CheW is a coupling protein that links chemoreceptors to the kinase CheA in bacterial chemotaxis, and the target here came from Treponema. The site combined a patch of strands, the neighboring loops and a helix near the C-terminus.

Target sequence: MAERTWFVFTTGQKKYALLSSEIKEILRNVPVFALPFVPEYIDGILNRYGEPYAVIDPSPLLGDAKQNSALFIVLKSESHICLRITDVLEFQTIADSKLKYFSNSEGQSYYECSFEFDGTEVLVLNPLAFIEKVEKDIEAS

The binder was an antibody Fv, which started as: VH: EVQLQQSGPELEKPGASVKISCKASGYINRASVMNWVKQSNGKSLEWIGNIYASSGSTSYNQKFKGRATLTVDKSSSTAYMQLKSLTSEDSAVYYCARSFYFFQALFYWGQGTTLTVSS VL: DIQMTQSPASLSASVGETVTITCRASKNTYGQTAWYQQKQGKSPQLLVYNTNILEEGVPSRFSGSGSGTQFSLKINSLQPEDFGSYYCQHFSRYTTTFGGGTKLEIK

This is the structural model for those sequences.
């Protein structure tokens, strides 16, 4: 029986998820320091164990207003990127058969798939799309 | 922690080229930017340039553009700086130093490589 | 393009004193500053980044400040291990520049 555990959270007004295995850590109440010369969706940096991590607000990239919460997902990749989130909801184990993949999603999609939870749609984020967006936008300057 | 180990001292003649290596103790990840800094007379520091590990993109201080070449070999976790057309004014200690692509402060430094250019 | 003037070039002070080292940019770049300490015969080490954030392990007697064209490193209650050279580094949009350095000697 194929099933996976999803970390369900909000940013902006919608529910999102990431695979629990794609998350290194969730940080709370860590100070964020603004950076000059970065796109608006980059809130700045935070310090984790003596190293900087870029803080990304995914909301404006997903069509929603910027957030000012104190919760951050550190991605497991070695990208040094954190996603600012609004609220933690829960971990959910979902059968793979309940995942709805988007038809012919292309290139710059921030979503991989969706599933239903508590009568609402939860959108699964593609963390690599955010990582590549940040790298491209920073290096293009 | 992260350690940057540079190649040993170099003695060269004017007009020659030198290539200095900088090996990271771990691996050079996609967030890494390797910087090179010149220290003359044990005092003044000059930024030479940097290279982005993710893309291989380079930026150079105009003073060194055309003479310095920066490269990274991800498989060996080693960054290189080649400096050509050497003069006695290139005699200095050269450092590699690591920053992050979104933030340029130099969090980790190599031990330095002394270059002596004499006629 | 951007020149950084670091002052003083040398400084002598007694243990327990408070000292301030300054860096001035030739124009406002809206950029940020880092500070490094270099002990004799050793590599520089990061003390302060993003103008006022202490790196991990740096004693709280160090502090950074500044904006616009003027940036400072303050060392409260100097200790014997604080002697050495200090450098600022300023980051503008396209370039980075070091200050000329300050040699701090403890009496």
């Amino acid at each position: 029986m194929a099933e996976r555990t999803w970390f369900v959270f909000t940013t902006g007004q919608k529910k999102y998820a990431l695979l629990s295995s794609e998350i290194k850590e969730i940080l709370r109440n860590v100070p964020v320091f603004a950076l000059p010369f970065v796109p608006e969706y980059i809130d700045g940096i935070l310090n984790r164990y003596g190293e900087p991590y870029a803080v990304i607000d995914p909301s404006p990239l997903l069509g929603d207003a910027k957030q000012n919460s104190a919760l951050f997902i550190v991605l497991k990749s070695e990208s040094h990127i954190c996603l600012r989130i609004t609220d933690v909801l829960e971990f959910q184990t979902i059968a793979d058969s309940k995942l709805k993949y988007f038809s012919n999603s292309e290139g710059q999609s921030y979503y991989e798939c969706s599933f239903e939870f508590d009568g609402t749609e939860v959108l699964v984020l593609n963390p690599l799309a955010f990582i590549e967006k940040v790298e491209k936008d920073i290096e293009a300057s | 922690e992260v350690q940057l180990q540079q190649s040993g001292p170099e003695l060269e003649k004017p007009g020659a080229s030198v290539k200095i290596s900088c090996k990271a103790s771990g691996y050079i990840n996609r967030a890494s930017v390797m910087n090179w800094v010149k220290q003359s007379n044990g005092k003044s520091l000059e930024w030479i340039g940097n290279i982005y590990a993710s893309s291989g993109s380079t930026s150079y201080n105009q003073k060194f553009k055309g003479r310095a070449t920066l490269t990274v070999d991800k498989s060996s976790s080693t960054a290189y700086m080649q400096l050509k057309s050497l003069t006695s004014e290139d005699s200095a200690v050269y450092y590699c130093a690591r920053s992050f692509y979104f933030f340029q402060a130099l969090f980790y430094w190599g031990q330095g490589t002394t270059l002596t250019v004499s006629s | 393009d951007i020149q950084m003037t670091q002052s003083p070039a040398s400084l002598s002070a007694s243990v327990g004193e408070t000292v301030t080292i300054t860096c001035r940019a030739s124009k406002n770049t809206y950029g940020q500053t880092a500070w490094y300490q270099q002990k004799q015969g050793k590599s520089p080490q990061l003390l302060v980044y993003n103008t006022n954030i202490l790196e991990e392990g740096v004693p709280s007697r160090f502090s950074g400040s500044g904006s616009g064209t003027q940036f400072s490193l303050k060392i409260n209650s100097l200790q014997p291990e604080d002697f050495g050279s200090y450098y600022c580094q300023h980051f503008s949009r396209y370039t980075t520049t070091f200050g000329g350095g300050t040699k701090l000697e403890i009496k």

Every structure, gain, loss and tie described here was a computational estimate, not a measurement. Numbering is sequential along each chain, and binder residues are marked heavy or light.

In the starting model, heavy CDR-H3 spread aromatic side chains across the target, from Leu35, Ile45 and Pro52 to Val134 and Ile138 on the helix. Heavy CDR-H1 and CDR-H2 reached that helix's glutamates, while the light chain covered the loops around target Phe37 and Gly50.

## Trial 1

Heavy Ser54→Arg + light Arg93→Phe replaced a serine that hydrogen-bonded to target Glu139 and an arginine that rested against target Phe37. The predicted consequence for complex formation was a large loss, so the starting design remained the running best.

No reliable pose emerged. Arginine might seem a natural partner for a glutamate, but it may have been too long for the serine's place. Either substitution could have been responsible.

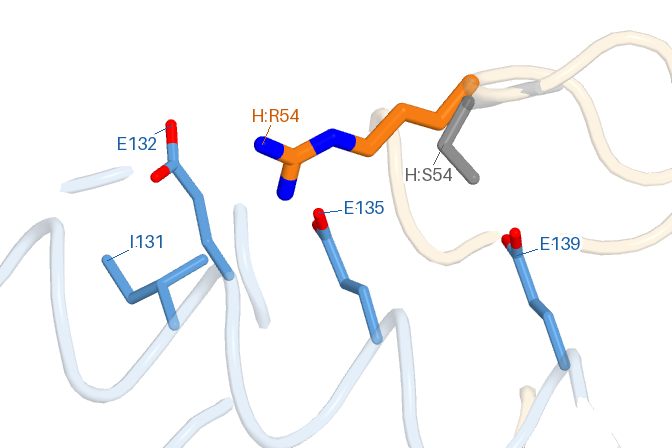
Heavy Ser54→Arg laid onto the earlier pose, with the old side chain gray, the new one orange, and target Ile131, Glu132, Glu135 and Glu139 blue. Only one of the repeated predictions is pictured each time, with dashes for its possible hydrogen bonds; the discussion ignores those that don't recur across predictions.

## Trial 2

Heavy Phe103→Tyr + light Ile53→Leu altered a ring lying against target Leu35 and Ile45 and an aliphatic side chain touching target Phe33. Predicted binding improved, and both substitutions were carried forward.

Heavy Tyr103 kept the contact with Leu35 but not Ile45, and light Leu53 still met Phe33. Elsewhere, heavy Ser54 lost its hydrogen bond to target Glu139. Both new residues could still cover a hydrophobic surface, but the contacts did not explain the gain or single out its source.

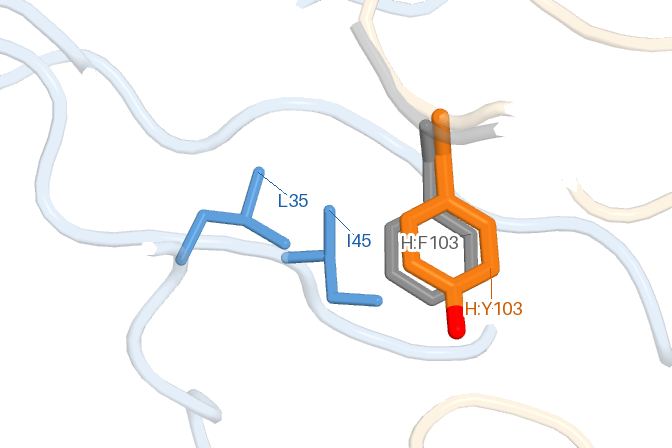
Heavy Phe103→Tyr beside target Leu35 and Ile45.

## Trial 3

Next came heavy Arg30→Lys + heavy Ser57→Tyr. The arginine lay along target Ser79 and Ile131 and formed a salt bridge with Glu135, while the serine hydrogen-bonded to target Glu139. The variant was predicted to bind far worse than the running best and was dropped.

It could not be placed with confidence. Lysine keeps the charge but lacks arginine's reach and flat, hydrogen-bonding tip, which may have mattered here. Alternatively, the bulky tyrosine may have crowded the helix.

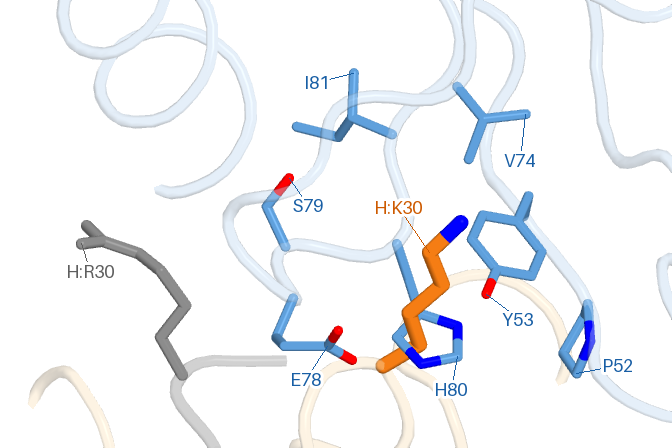
Heavy Arg30→Lys overlaid on the earlier pose, with target residues including Glu78, Ser79, His80 and Ile81.

## Trial 4

Heavy Arg30→Gly + heavy Phe102→Pro replaced the same salt-bridging arginine, along with a ring nestled among target Ile45, Pro52, Tyr53, Ala54 and His80. The calculation placed this pair far below the running best, and it was discarded.

With no trustworthy pose, the cause could only be inferred. Two well-connected side chains vanished at once, and both glycine and proline can change the shape a loop prefers.

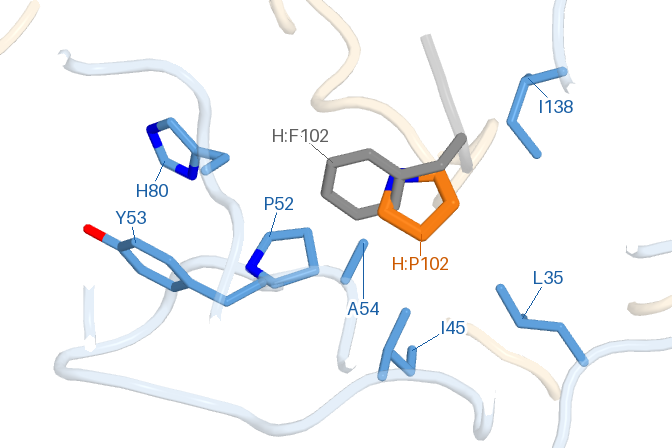
Heavy Phe102→Pro laid onto the earlier pose, among target residues including Ile45, Pro52, Tyr53, Ala54 and His80.

## Trial 5

Heavy Phe100→Tyr + heavy Tyr101→Gly changed neighbors in CDR-H3. The first touched target Glu51, Pro52 and His80, and the second leaned on target Val134, Glu135 and Ile138. The computed verdict on binding was strongly unfavorable, and neither was kept.

The pose was too uncertain to read. Stripping the ring away from the helix's hydrophobic face was a plausible cause, although the added hydroxyl at heavy position 100 could also have contributed.

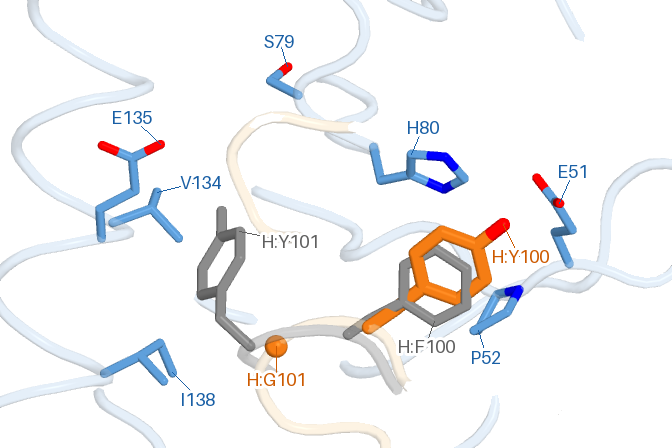
Heavy Phe100→Tyr + heavy Tyr101→Gly overlaid on the earlier pose, near target Glu51, Pro52, His80, Val134, Glu135 and Ile138.

## Trial 6

Heavy Ser54→His + light Tyr94→Gly involved residues that only grazed the target, at Glu135 and Ser141 respectively. This binder was expected to stick far less well than the running best and was set aside.

No dependable pose was found, and such faint original contacts did not explain the loss. Heavy position 54 may have had little room, which would also fit trial 1, or the tyrosine may have helped light CDR-L3 hold its shape.

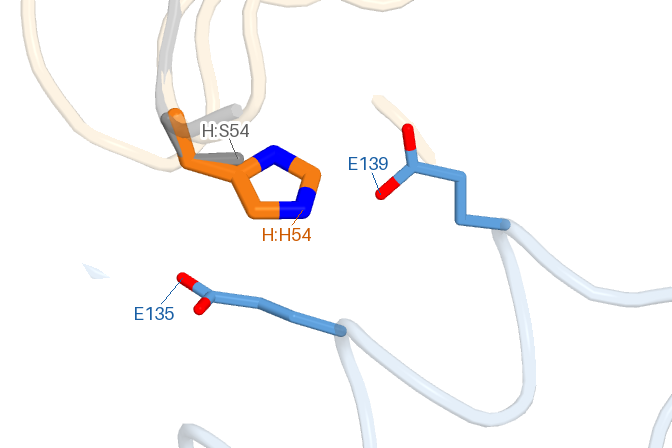
Heavy Ser54→His laid onto the earlier pose, beside target Glu135 and Glu139.

## Trial 7

Light Tyr30→Lys + light Arg93→Ser replaced a ring that brushed target Pro36 and Phe37 and the arginine resting on Phe37. The prediction showed essentially no difference in complex formation, so the running best stood.

Light Lys30 skimmed the same two residues, and light Ser93 only just reached Phe37. The arginine's contact with that ring therefore appeared dispensable, at least in this combination.

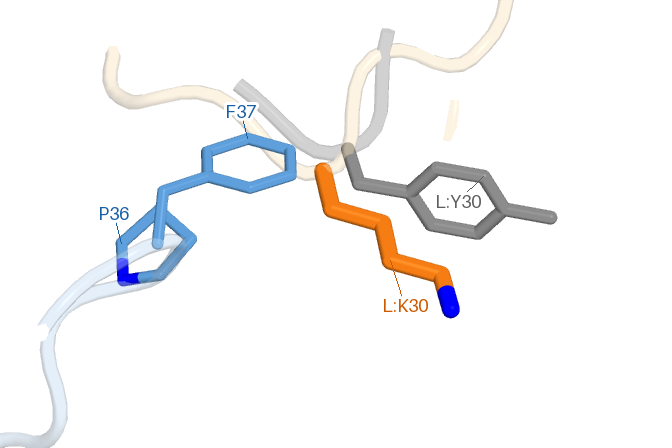
Light Tyr30→Lys beside target Pro36 and Phe37.

## Trial 8

Heavy Tyr101→Phe removed just the hydroxyl from the ring lying against target Val134, Glu135 and Ile138. Modelled binding improved, and this variant became the running best.

Heavy Phe101 kept those contacts and added target Ile81. Farther away, light Asn50 regained a hydrogen bond to the backbone of target Ala34, and light Glu56 settled against target Gly50. This lone substitution earned the credit, probably because a plain ring suited the largely hydrophobic surroundings, where burying a hydroxyl can be costly. The same preference would fit the loss with glycine in trial 5.

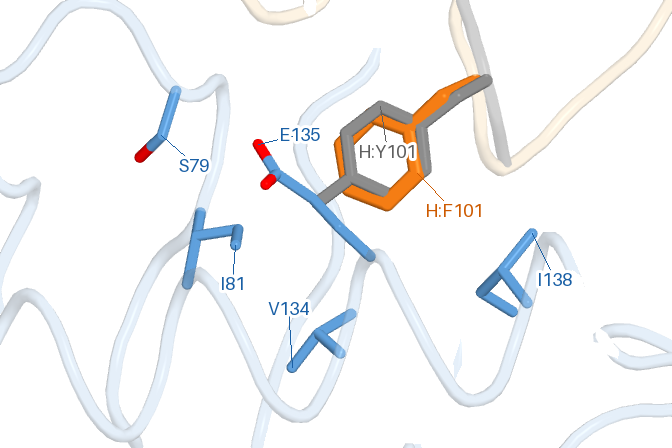
Heavy Tyr101→Phe among target Ser79, Ile81, Val134, Glu135 and Ile138.

## Trial 9

Light Tyr30→Ile + light Arg93→His changed two residues that both now lay against target Phe37. The predicted interface was about as good as that of the running best, and the pair was not adopted.

Light Ile30 grazed target Pro36, while light His93 met target Ile138. Heavy Tyr103 picked up target Ile45, light Gln32 reached Phe37, and light Tyr94 hydrogen-bonded to the backbone of target Glu139, though light Asn50 lost its backbone bond. New contacts evidently did not guarantee a better design.

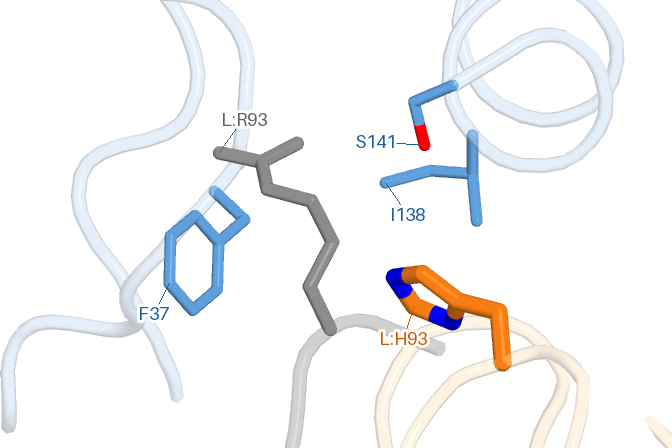
Light Arg93→His near target Phe37, Ile138 and Ser141, with the old binder laid onto the new pose.

## Trial 10

Heavy Ser55→Lys + light Glu55→His replaced a hydrogen-bond partner of target Glu139 and a glutamate in faint contact with target Asn47 and Gly50. The calculation put the variant roughly level with the running best, which was retained.

Heavy Lys55 hardly engaged Glu139 despite its opposite charge, whereas light His55 hydrogen-bonded to the backbone of Gly50. Other contacts came and went, with light Asn50 replacing light Tyr49 against target Ile45. Gains and losses may simply have cancelled.

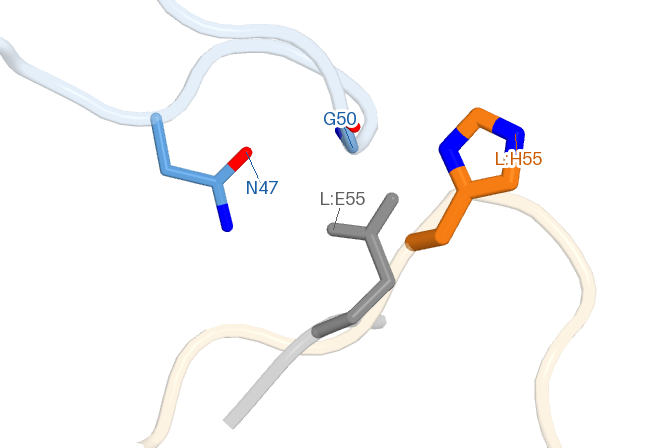
Light Glu55→His beside target Asn47 and Gly50.

## Trial 11

Heavy Asn29→Ser shortened a polar CDR-H1 side chain that sat against target Glu78. The predicted effect on binding was neutral, and the running best kept its asparagine.

Heavy Ser29 made only glancing contact with Glu78, suggesting that the asparagine's closer fit had been worth little.

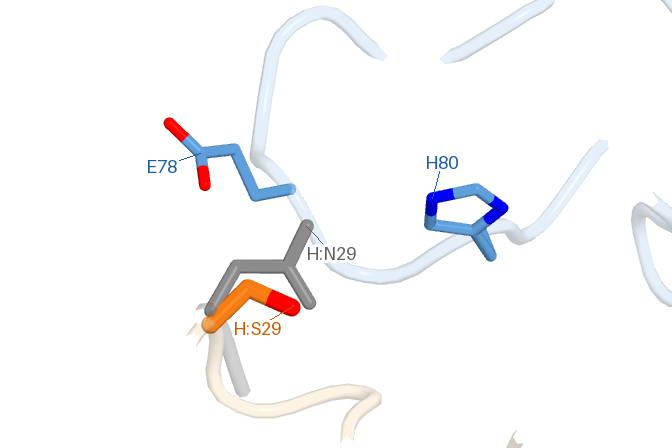
Heavy Asn29→Ser beside target Glu78 and His80.

## Trial 12

Light Tyr30→Val put a small branched side chain in place of the ring touching target Phe37. This binder was expected to stick about as well as the running best and was not carried forward.

Light Val30 rested on target Pro36 instead. Light Arg93 left Phe37 for target Ile138, touching it and hydrogen-bonding to its backbone. Meanwhile, heavy Phe101 lost target Ile81, and light Asn50 lost its bond to target Ala34. Together with the lysine and isoleucine variants, this suggested that light position 30 was tolerant.

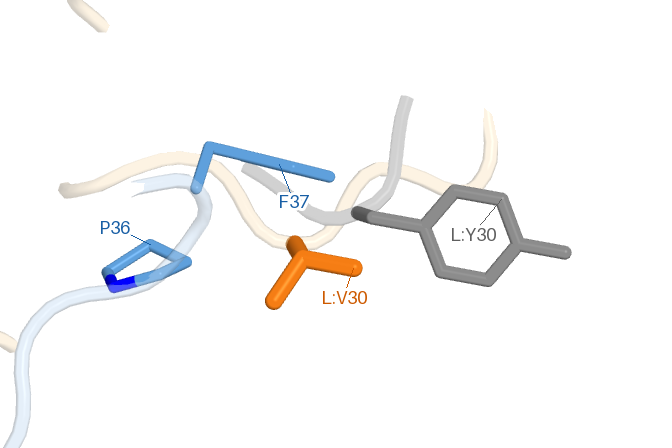
Light Tyr30→Val beside target Pro36 and Phe37.

## Trial 13

Heavy Asn29→Ser + light Gly31→Asn again replaced the asparagine against target Glu78, this time along with a glycine that skimmed target Phe37. The computed result was a gain in complex formation, and both substitutions entered the running best.

Heavy Ser29 only brushed target Glu78 and His80, and light Asn31 had no consistent target contact. Heavy Tyr103 gained target Ile45, light Tyr30 gained target Pro36, and light Arg93 traded Phe37 for a hydrogen bond to the backbone of target Ile138. The Ile81 and Ala34 contacts lost in trial 12 disappeared here too.

Since the serine alone had been neutral, the gain pointed to light Asn31 or to the combination. The asparagine may have adjusted light CDR-L1, but similar contact shifts had accompanied ties, so the mechanism stayed unclear.

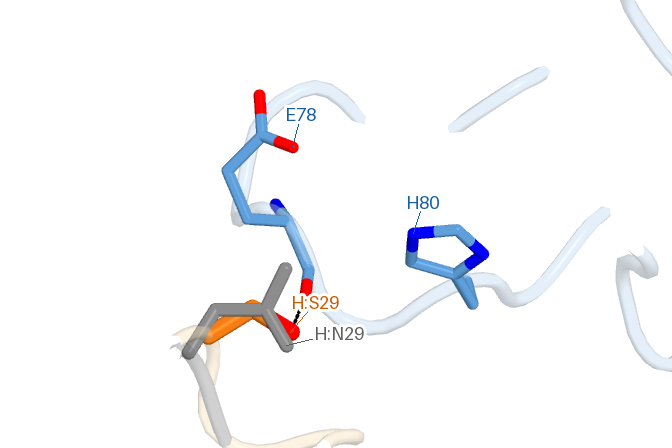
Heavy Asn29→Ser with target Glu78 and His80.

## Trial 14

Light Glu55→Ser shortened a residue that by now hydrogen-bonded to target Asn47 and lay against target Gly50. Predicted binding was essentially unchanged, and the glutamate stayed.

Light Ser55 scarcely reached Gly50, and light Glu56 lost its hydrogen bond to that residue's backbone, while heavy Tyr103 gained target Pro52. As with histidine in trial 10, the result suggested that this spot did not require an acidic side chain.

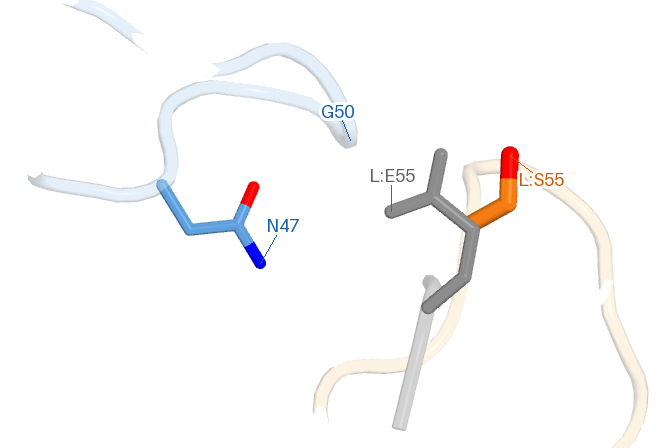
Light Glu55→Ser beside target Asn47 and Gly50.

## What this target wants

The overall best design came from trial 13: VH: EVQLQQSGPELEKPGASVKISCKASGYISRASVMNWVKQSNGKSLEWIGNIYASSGSTSYNQKFKGRATLTVDKSSSTAYMQLKSLTSEDSAVYYCARSFFFYQALFYWGQGTTLTVSS VL: DIQMTQSPASLSASVGETVTITCRASKNTYNQTAWYQQKQGKSPQLLVYNTNLLEEGVPSRFSGSGSGTQFSLKINSLQPEDFGSYYCQHFSRYTTTFGGGTKLEIK

It carried heavy Asn29→Ser + heavy Tyr101→Phe + heavy Phe103→Tyr + light Gly31→Asn + light Ile53→Leu. Its interface was modelled with confidence, and it was predicted to bind far better than the starting design.

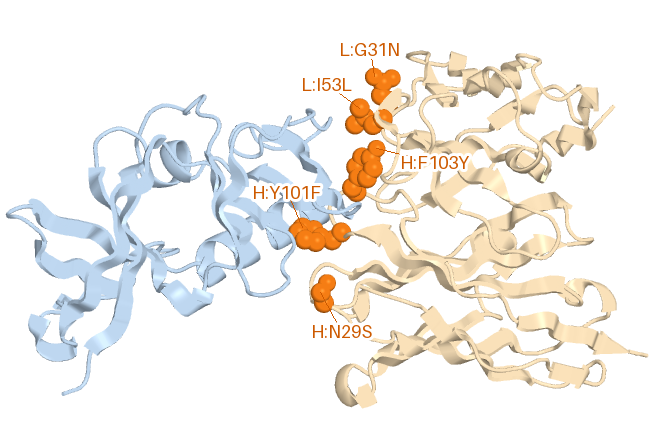
The final complex, with the target pale blue, the binder pale orange and the side chains that differ from the start as orange spheres.

The predictions favored an aromatic heavy CDR-H3 at the center of the interface. Heavy Phe100, Phe102 and Phe107 gathered around target Pro52, and heavy Tyr103 covered target Leu35 and Ile45. The clearest preference was at heavy position 101, where phenylalanine outperformed tyrosine against the target's helix.

Polar contacts framed this core, with heavy Arg30 paired with target Glu135, heavy Ser55 with target Glu139, heavy Tyr108 with target Glu51, and light Tyr49 with target Asn47. Light Leu53, against target Phe33, and light Asn31 were favored as members of pairs. Light positions 30, 55 and 93 accepted several side chains without benefit, although phenylalanine at light 93 was part of a large loss.

The warnings all came from paired substitutions, so individual blame remained uncertain. Within that limit, the predictions favored keeping arginine at heavy 30, small residues at heavy 54 and 57, and tyrosine at light 94, and they argued against trading the central aromatic rings for glycine or proline.